Antibody Fv variants against Q9YH85

The binder covers a patch of strands and loops on the target, UniProt protein Q9YH85, where aromatic side chains lie among a few charged ones.

Target sequence: ASCIVSGYGHYLTFDGFSFDFQSSCALVLCTTIHGACERSDTFPTFTVTVTAKNEDRDTSLACVVKQVEVEVFNYYIVIHRAYKYTVMINNERLYLPLKLGQGKVNIFAFGFHIVVETDFGLKVVYDWKTFLSVTIPRSFQNLTYGLCGRYNGNPDDDLVAAGGTPRFGVTDFVQSWAKRDTFCR

Starting Fv sequence: VH: QVQLVQSGAEVKKPGSSVKVSCKASGYTFSSYWMSWVRQAPGQGLEWIGGIFPEMGFGYYNAKFQGRVTITVDKSTTTAYMELSSLRSEDTAVYFCAREPGRTLPLGMDVWGQGTTVTVSS VL: DIQMTQSPSSLSASVGDRVTITCKASQSIDSILAWYQQKPGKAPKFLIYAASSLQSGVPDRFSGSGSGTDFTLTISSLQPEDFATYFCQQLYWNPGTFGQGTKLEIK

The two are predicted to dock like this:
Amino acid sequence: ASCIVSGYGHYLTFDGFSFDFQSSCALVLCTTIHGACERSDTFPTFTVTVTAKNEDRDTSLACVVKQVEVEVFNYYIVIHRAYKYTVMINNERLYLPLKLGQGKVNIFAFGFHIVVETDFGLKVVYDWKTFLSVTIPRSFQNLTYGLCGRYNGNPDDDLVAAGGTPRFGVTDFVQSWAKRDTFCR
Amino acid sequence: QVQLVQSGAEVKKPGSSVKVSCKASGYTFSSYWMSWVRQAPGQGLEWIGGIFPEMGFGYYNAKFQGRVTITVDKSTTTAYMELSSLRSEDTAVYFCAREPGRTLPLGMDVWGQGTTVTVSS
Amino acid sequence: DIQMTQSPSSLSASVGDRVTITCKASQSIDSILAWYQQKPGKAPKFLIYAASSLQSGVPDRFSGSGSGTDFTLTISSLQPEDFATYFCQQLYWNPGTFGQGTKLEIK
Repeated sequence: ASCIVSGYGHYLTFDGFSFDFQSSCALVLCTTIHGACERSDTFPTFTVTVTAKNEDRDTSLACVVKQVEVEVFNYYIVIHRAYKYTVMINNERLYLPLKLGQGKVNIFAFGFHIVVETDFGLKVVYDWKTFLSVTIPRSFQNLTYGLCGRYNGNPDDDLVAAGGTPRFGVTDFVQSWAKRDTFCR
Repeated sequence: QVQLVQSGAEVKKPGSSVKVSCKASGYTFSSYWMSWVRQAPGQGLEWIGGIFPEMGFGYYNAKFQGRVTITVDKSTTTAYMELSSLRSEDTAVYFCAREPGRTLPLGMDVWGQGTTVTVSS
Repeated sequence: DIQMTQSPSSLSASVGDRVTITCKASQSIDSILAWYQQKPGKAPKFLIYAASSLQSGVPDRFSGSGSGTDFTLTISSLQPEDFATYFCQQLYWNPGTFGQGTKLEIK
């Protein structure tokens, strides 16, 4: 299943729920790390975070994806639109293509996109502008949280906040998945 | 041997559509980006758009957005470009070309032979 | 769109001459630039990628250099088969734009 972020702050969850939200905060799209009772011995853990920037030239709704972060295995990967065809890996900037951990993580260009692939089936595709997709295999059903939802076939329960409590408003839901920042919008 | 073989020349009237095919052979089709480029008579090269065969997404030069559709058929390893609402300035040779994936953007290393599309009344 | 400006637009040269063709980008494209050779009635042929790397099968009389905005293709000793039109293409920014071309003719 795939979760999609597109221009104008449009989000589509793994379960097909869609919503719009404009934010400059770093937002957790998809994580397997949630709450106090995590099961670290069953599946690889990862977190994908997106940061958007409002392009203010003609509408207040225009957004670009400024930055994508992927935390997986012992790698902290930062992809920033200003530094095309490079990534930060654990605070070191490296040119594509990259093969990490003997193929556990592969990072490369394909057309005008960057792709991060893992050996367990996580795939992140980013066009350096407005399109971001996160694809995970079926084995992660019920194992994910974040703006991409629960991946359980039920779009009605996708709005679970970072503390594990349901939220009824999109604003509260999105803000609960914001990484700590003093002020962002 | 890596090859891209395109469909034959087309003569079209203004307002109609053309669909050009590009049959790929000799390599793993899904491992390469497939692009379409045109060249009007006596003019330079212009990138139209491309597609990831593995993912099926088309990506287009904004100049052609709304008039062009790029598709693939993975079972026959064939790419297609359809251009609609043709005008006389669309008269050109249309090329398909592959671009290596899973690296940096490197350029188009294998090109089809070209398909001449003539738009005249 | 990024403008790619080639200079000169045409030139005449003799077999054995050293030829230099330039390509200038309107914004930085790092080193993500390709060079192509095209003969009349034929598809372009890939020569150089990443500004300076020679494609397999391309003679070593061809070389490329540059980064940022200014790029050069050099042919160190022209051969009869080198008379053609040459194009640069930037691949850093979408869409991947081509230069206008440089026609190299036999004197």

Numbering runs sequentially along each chain and follows no antibody scheme. Every structure and every effect on binding here is a computational prediction, with nothing measured.

At the start, heavy-chain CDR-H1 and CDR-H2 face target Phe110 and His113, while CDR-H3 pairs with the backbone of target Ala109. The light chain meets target Lys84, Tyr85 and Phe112. Each design is compared with the parent sequence, meaning the best one so far.

The first design is heavy-chain F52A+M55V, in CDR-H2. Provided this pair is present, the binder's hold on the target is predicted to loosen. In the parent sequence, heavy-chain Phe52 rests on target Phe110, and heavy-chain Met55 grazes target Lys123 and Val125. The variant cannot be placed reliably. Two shorter side chains may leave this surface underfilled, and the pair is dropped.

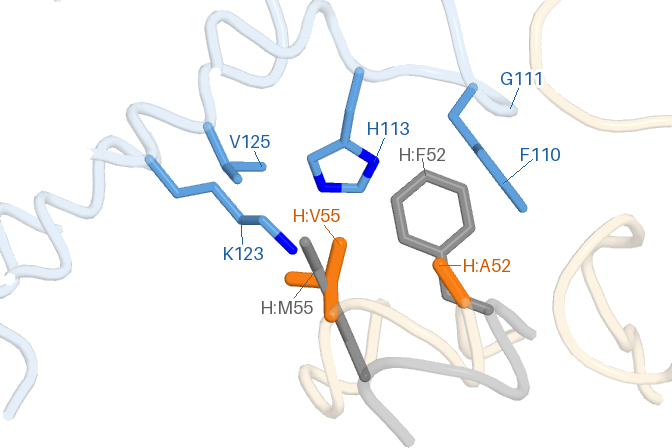
Heavy-chain F52A+M55V near target Phe110, Lys123 and Val125, with old side chains gray, new ones orange and target residues blue. The close-ups each come from a single predicted structure, whose polar contacts are dashed; only those that persist from model to model count as bonds in the text.

For the binder in complex with the target, heavy-chain F52I+M55L is modelled as an affinity-enhancing change. Heavy-chain Ile52 keeps the contact with target Phe110 and adds His113, while heavy-chain Leu55 settles against target Lys123 and Val125, which methionine only grazed. These branched hydrophobic side chains seem to fit more closely, though neither can be credited alone. This becomes the parent sequence.

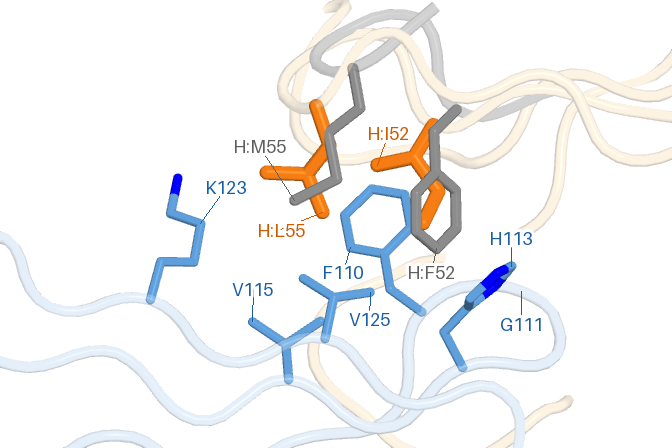
Heavy-chain F52I+M55L with target Phe110, His113, Lys123 and Val125.

Here is the computed call for heavy-chain I52E: binding is sharply down. Isoleucine lies against target Phe110 and His113, whereas glutamate yields no dependable complex. Burying a negative charge against these rings is probably costly, so isoleucine stays.

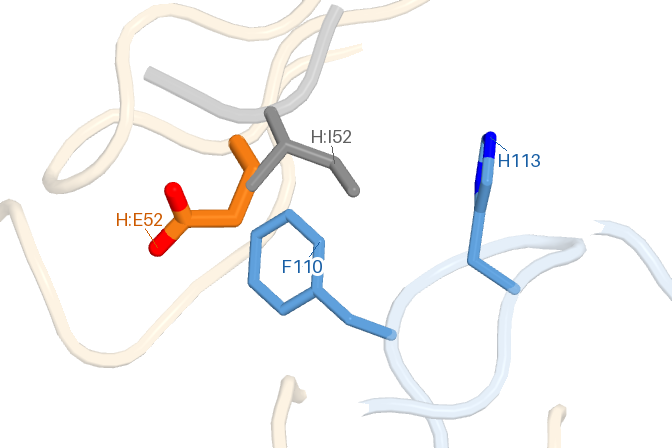
Heavy-chain I52E beside target Phe110 and His113.

For the heavy-chain L55M+P105A variant, predicted affinity declines steeply. In the parent sequence, the leucine contacts target Lys123 and Val125, and the CDR-H3 proline sits on target Tyr85. The variant's binding geometry is uncertain. Alanine may relax the loop and cover less of the tyrosine, or methionine may fit less well. Neither substitution is kept.

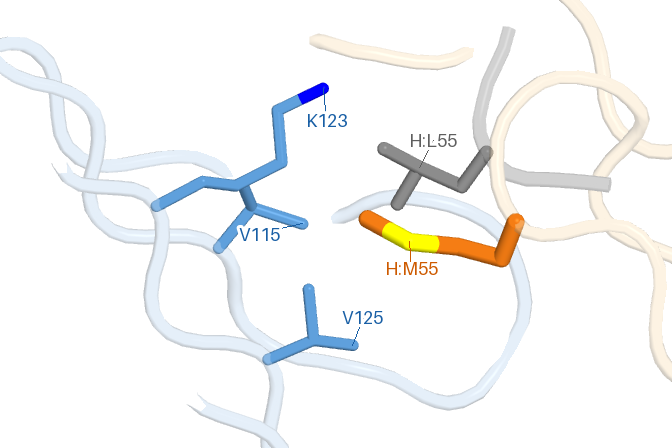
Heavy-chain L55M with target Val115, Lys123 and Val125.

If the binder carries light-chain Y92D, in CDR-L3, it is expected to bind about as strongly. The tyrosine lies against target Lys84 and Tyr85, with a backbone hydrogen bond to the latter. Aspartate instead forms a salt bridge with Lys84 and hydrogen bonds with both. Heavy-chain contacts shift too: Phe57 and Tyr59 gain packing, while Arg102 loses its salt bridge to target Glu117. Gains and losses may cancel, and the parent sequence stands.

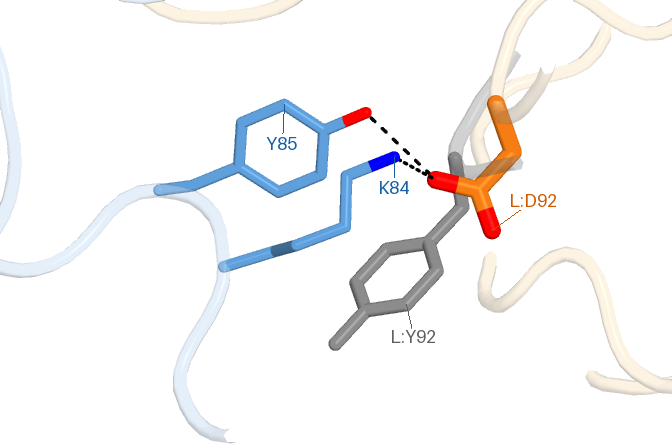
Light-chain Y92D beside target Lys84 and Tyr85.

With heavy-chain L55M+T103L present, the modelled hold on the target loosens greatly. Heavy-chain Thr103 normally shares a backbone hydrogen bond with target Ala109, and no reliable arrangement emerges for the variant. Leucine has the same backbone groups, but its bulk could disturb the pairing. Because L55M appears here and alongside P105A, it could also account for both declines. The pair is set aside.

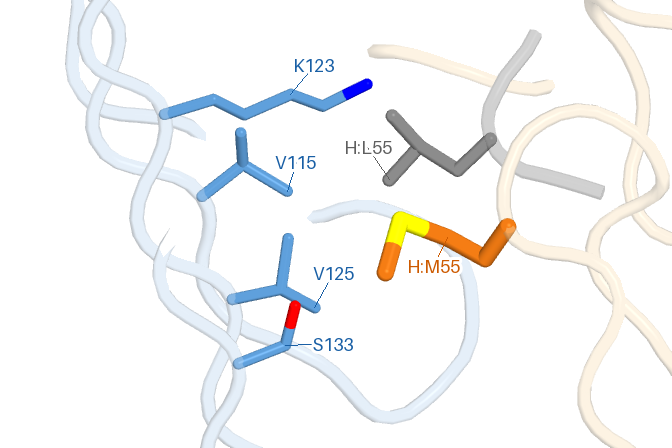
Heavy-chain L55M among target Val115, Lys123, Val125 and Ser133.

In the complex, heavy-chain L55V is predicted to be a strongly affinity-reducing change. Leucine reaches target Lys123 and Val125, while the valine variant has no trustworthy placement. Valine is also hydrophobic but is shorter and branches nearer the backbone, suggesting that reach and shape matter here. Leucine is retained.

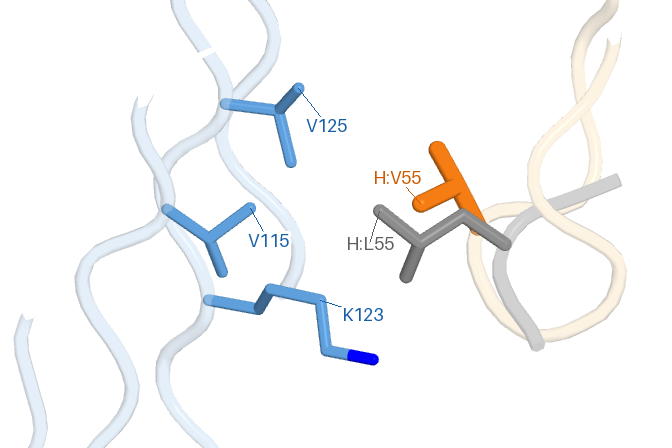
Heavy-chain L55V near target Val115, Lys123 and Val125.

The computed call for heavy-chain Y59N, in CDR-H2, is that binding is up by a wide margin. Tyrosine leans on target His113, whereas asparagine fits against target Phe112 and hydrogen bonds to its backbone. A small amide appears to suit the exposed backbone of this loop. Elsewhere, heavy-chain Glu54 no longer sits near the like charge of target Glu117, heavy-chain Phe57 gains target Ser133, and heavy-chain Leu55 loses target Val125. Y59N joins the parent sequence.

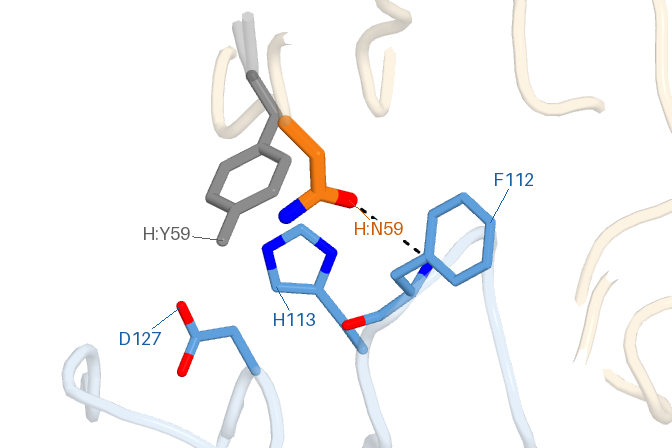
Heavy-chain Y59N with target Phe112, His113 and Asp127.

For heavy-chain R102W, in CDR-H3, predicted affinity falls a long way. Arginine lies along target Phe108 and Phe110, pairs with the Ala109 backbone and forms a salt bridge with Glu117. The tryptophan variant cannot be positioned with confidence. Its rigid, uncharged ring cannot replace the salt bridge and may crowd the site, so arginine remains.

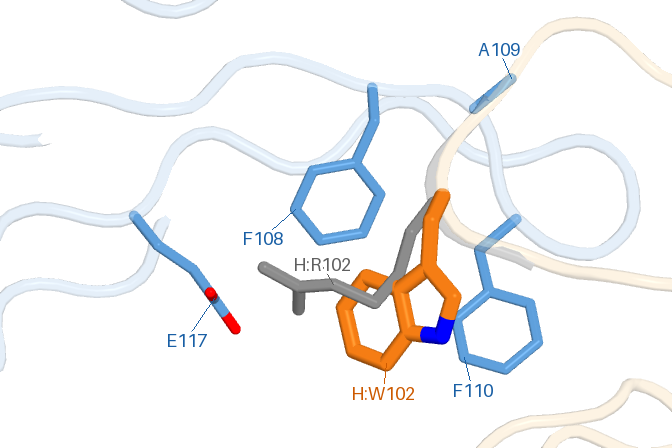
Heavy-chain R102W beside target Phe108, Ala109, Phe110 and Glu117.

If the binder takes heavy-chain W33F+G58T, it is expected to bind more strongly. In CDR-H1, phenylalanine keeps tryptophan's contacts with target Phe110 and Gly111 but gives up His113. In CDR-H2, threonine only brushes target His113, as glycine did. The contacts do not explain the gain or show which substitution supplies it. Both are carried forward.

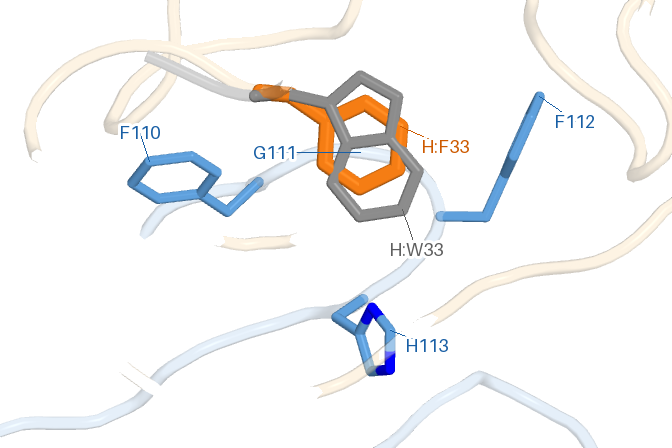
Heavy-chain W33F with target Phe110, Gly111, Phe112 and His113.

Provided light-chain N94I is present, the predicted grip on the target stays about the same. Asparagine and isoleucine both rest against target Phe112 from CDR-L3, so extra hydrophobicity seems to add little. The substitution is not adopted.

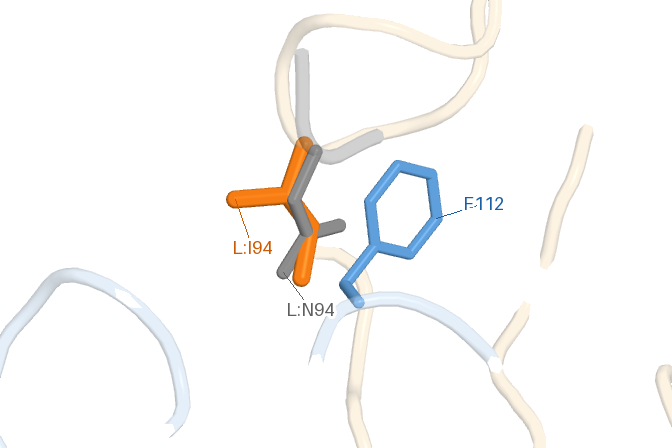
Light-chain N94I beside target Phe112.

For the bound Fv, heavy-chain P53T is modelled as a roughly affinity-neutral change. This CDR-H2 proline skims target Phe110, and threonine makes no consistent contact, as might be expected of a peripheral position. Light-chain Asp30 gains a hydrogen bond to target Tyr95, while heavy-chain Pro105 loses contact with target Ala109. The parent sequence is unchanged.

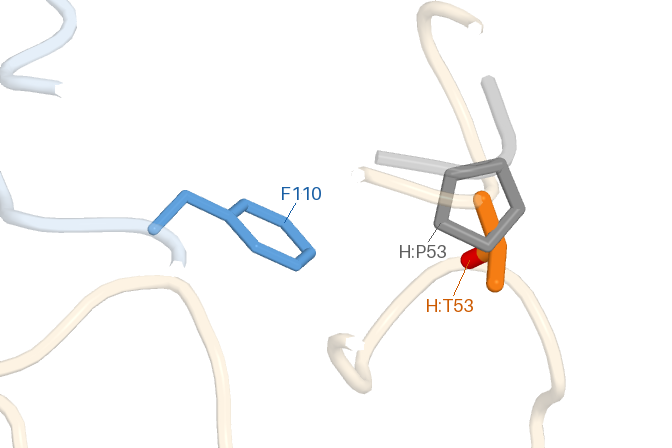
Heavy-chain P53T near target Phe110.

Here is the prediction for light-chain G96N: binding is far down. This CDR-L3 glycine scarcely meets target Phe112, and the variant gives no reliable complex. So slight a contact does not explain the loss, but the loop may need glycine's small size or backbone freedom. Glycine stays.

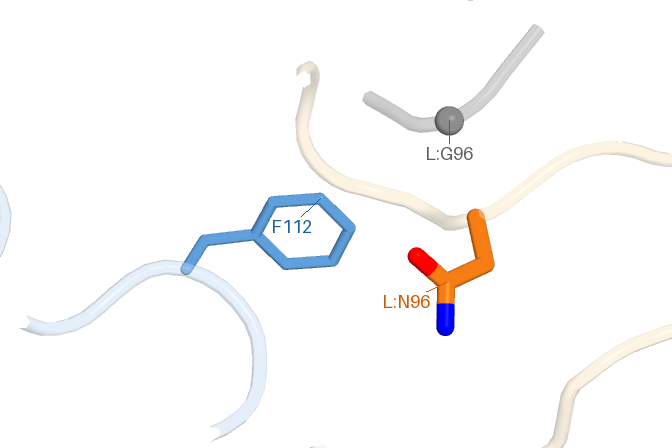
Light-chain G96N near target Phe112.

For heavy-chain L104M, computed affinity holds about steady. The CDR-H3 leucine presses on target Tyr85 and Leu96, while methionine lightly touches target Leu96, Pro97 and Ala109. New packing between heavy-chain Pro53 and target Phe110 may offset the looser fit. Leucine is kept.

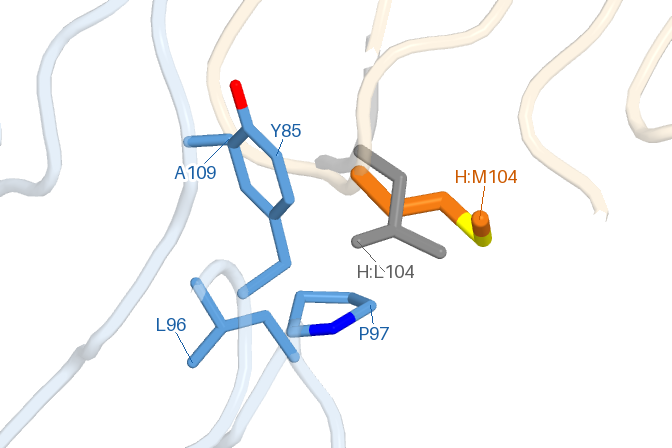
Heavy-chain L104M among target Tyr85, Leu96, Pro97 and Ala109.

The best design overall is heavy-chain W33F+F52I+M55L+G58T+Y59N with the light chain unchanged. It has a confidently modelled interface and is predicted to bind far better than the start.

Final sequence: VH: QVQLVQSGAEVKKPGSSVKVSCKASGYTFSSYFMSWVRQAPGQGLEWIGGIIPELGFTNYNAKFQGRVTITVDKSTTTAYMELSSLRSEDTAVYFCAREPGRTLPLGMDVWGQGTTVTVSS VL: DIQMTQSPSSLSASVGDRVTITCKASQSIDSILAWYQQKPGKAPKFLIYAASSLQSGVPDRFSGSGSGTDFTLTISSLQPEDFATYFCQQLYWNPGTFGQGTKLEIK

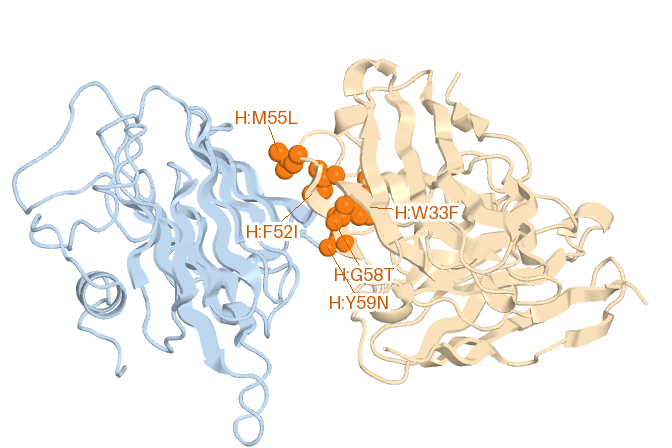
The whole final complex, with the target pale blue, the binder pale orange and side chains that differ from the start as orange spheres.

The predictions favor closely fitted hydrophobic side chains around target Phe110 and the neighboring strands: heavy-chain Ile52 against target Phe110 and His113, heavy-chain Leu55 reaching target Lys123, and heavy-chain Phe33, assessed only together with Thr58. They also favor specific polar partners, namely a small amide at heavy-chain position 59 for the target Phe112 backbone and His113, and arginine at heavy-chain position 102 near target Phe108 and Glu117. Heavy-chain Thr103 and Pro105 meet target Ala109 and Tyr85 and are prudent to keep, though neither is varied alone.

Heavy-chain positions 53 and 104 and light-chain positions 92 and 94 each tolerate the one alternative tried. The predictions argue against a negative charge at heavy-chain position 52, a short branched residue at 55 and a bulky aromatic at 102, and against replacing light-chain Gly96 with asparagine.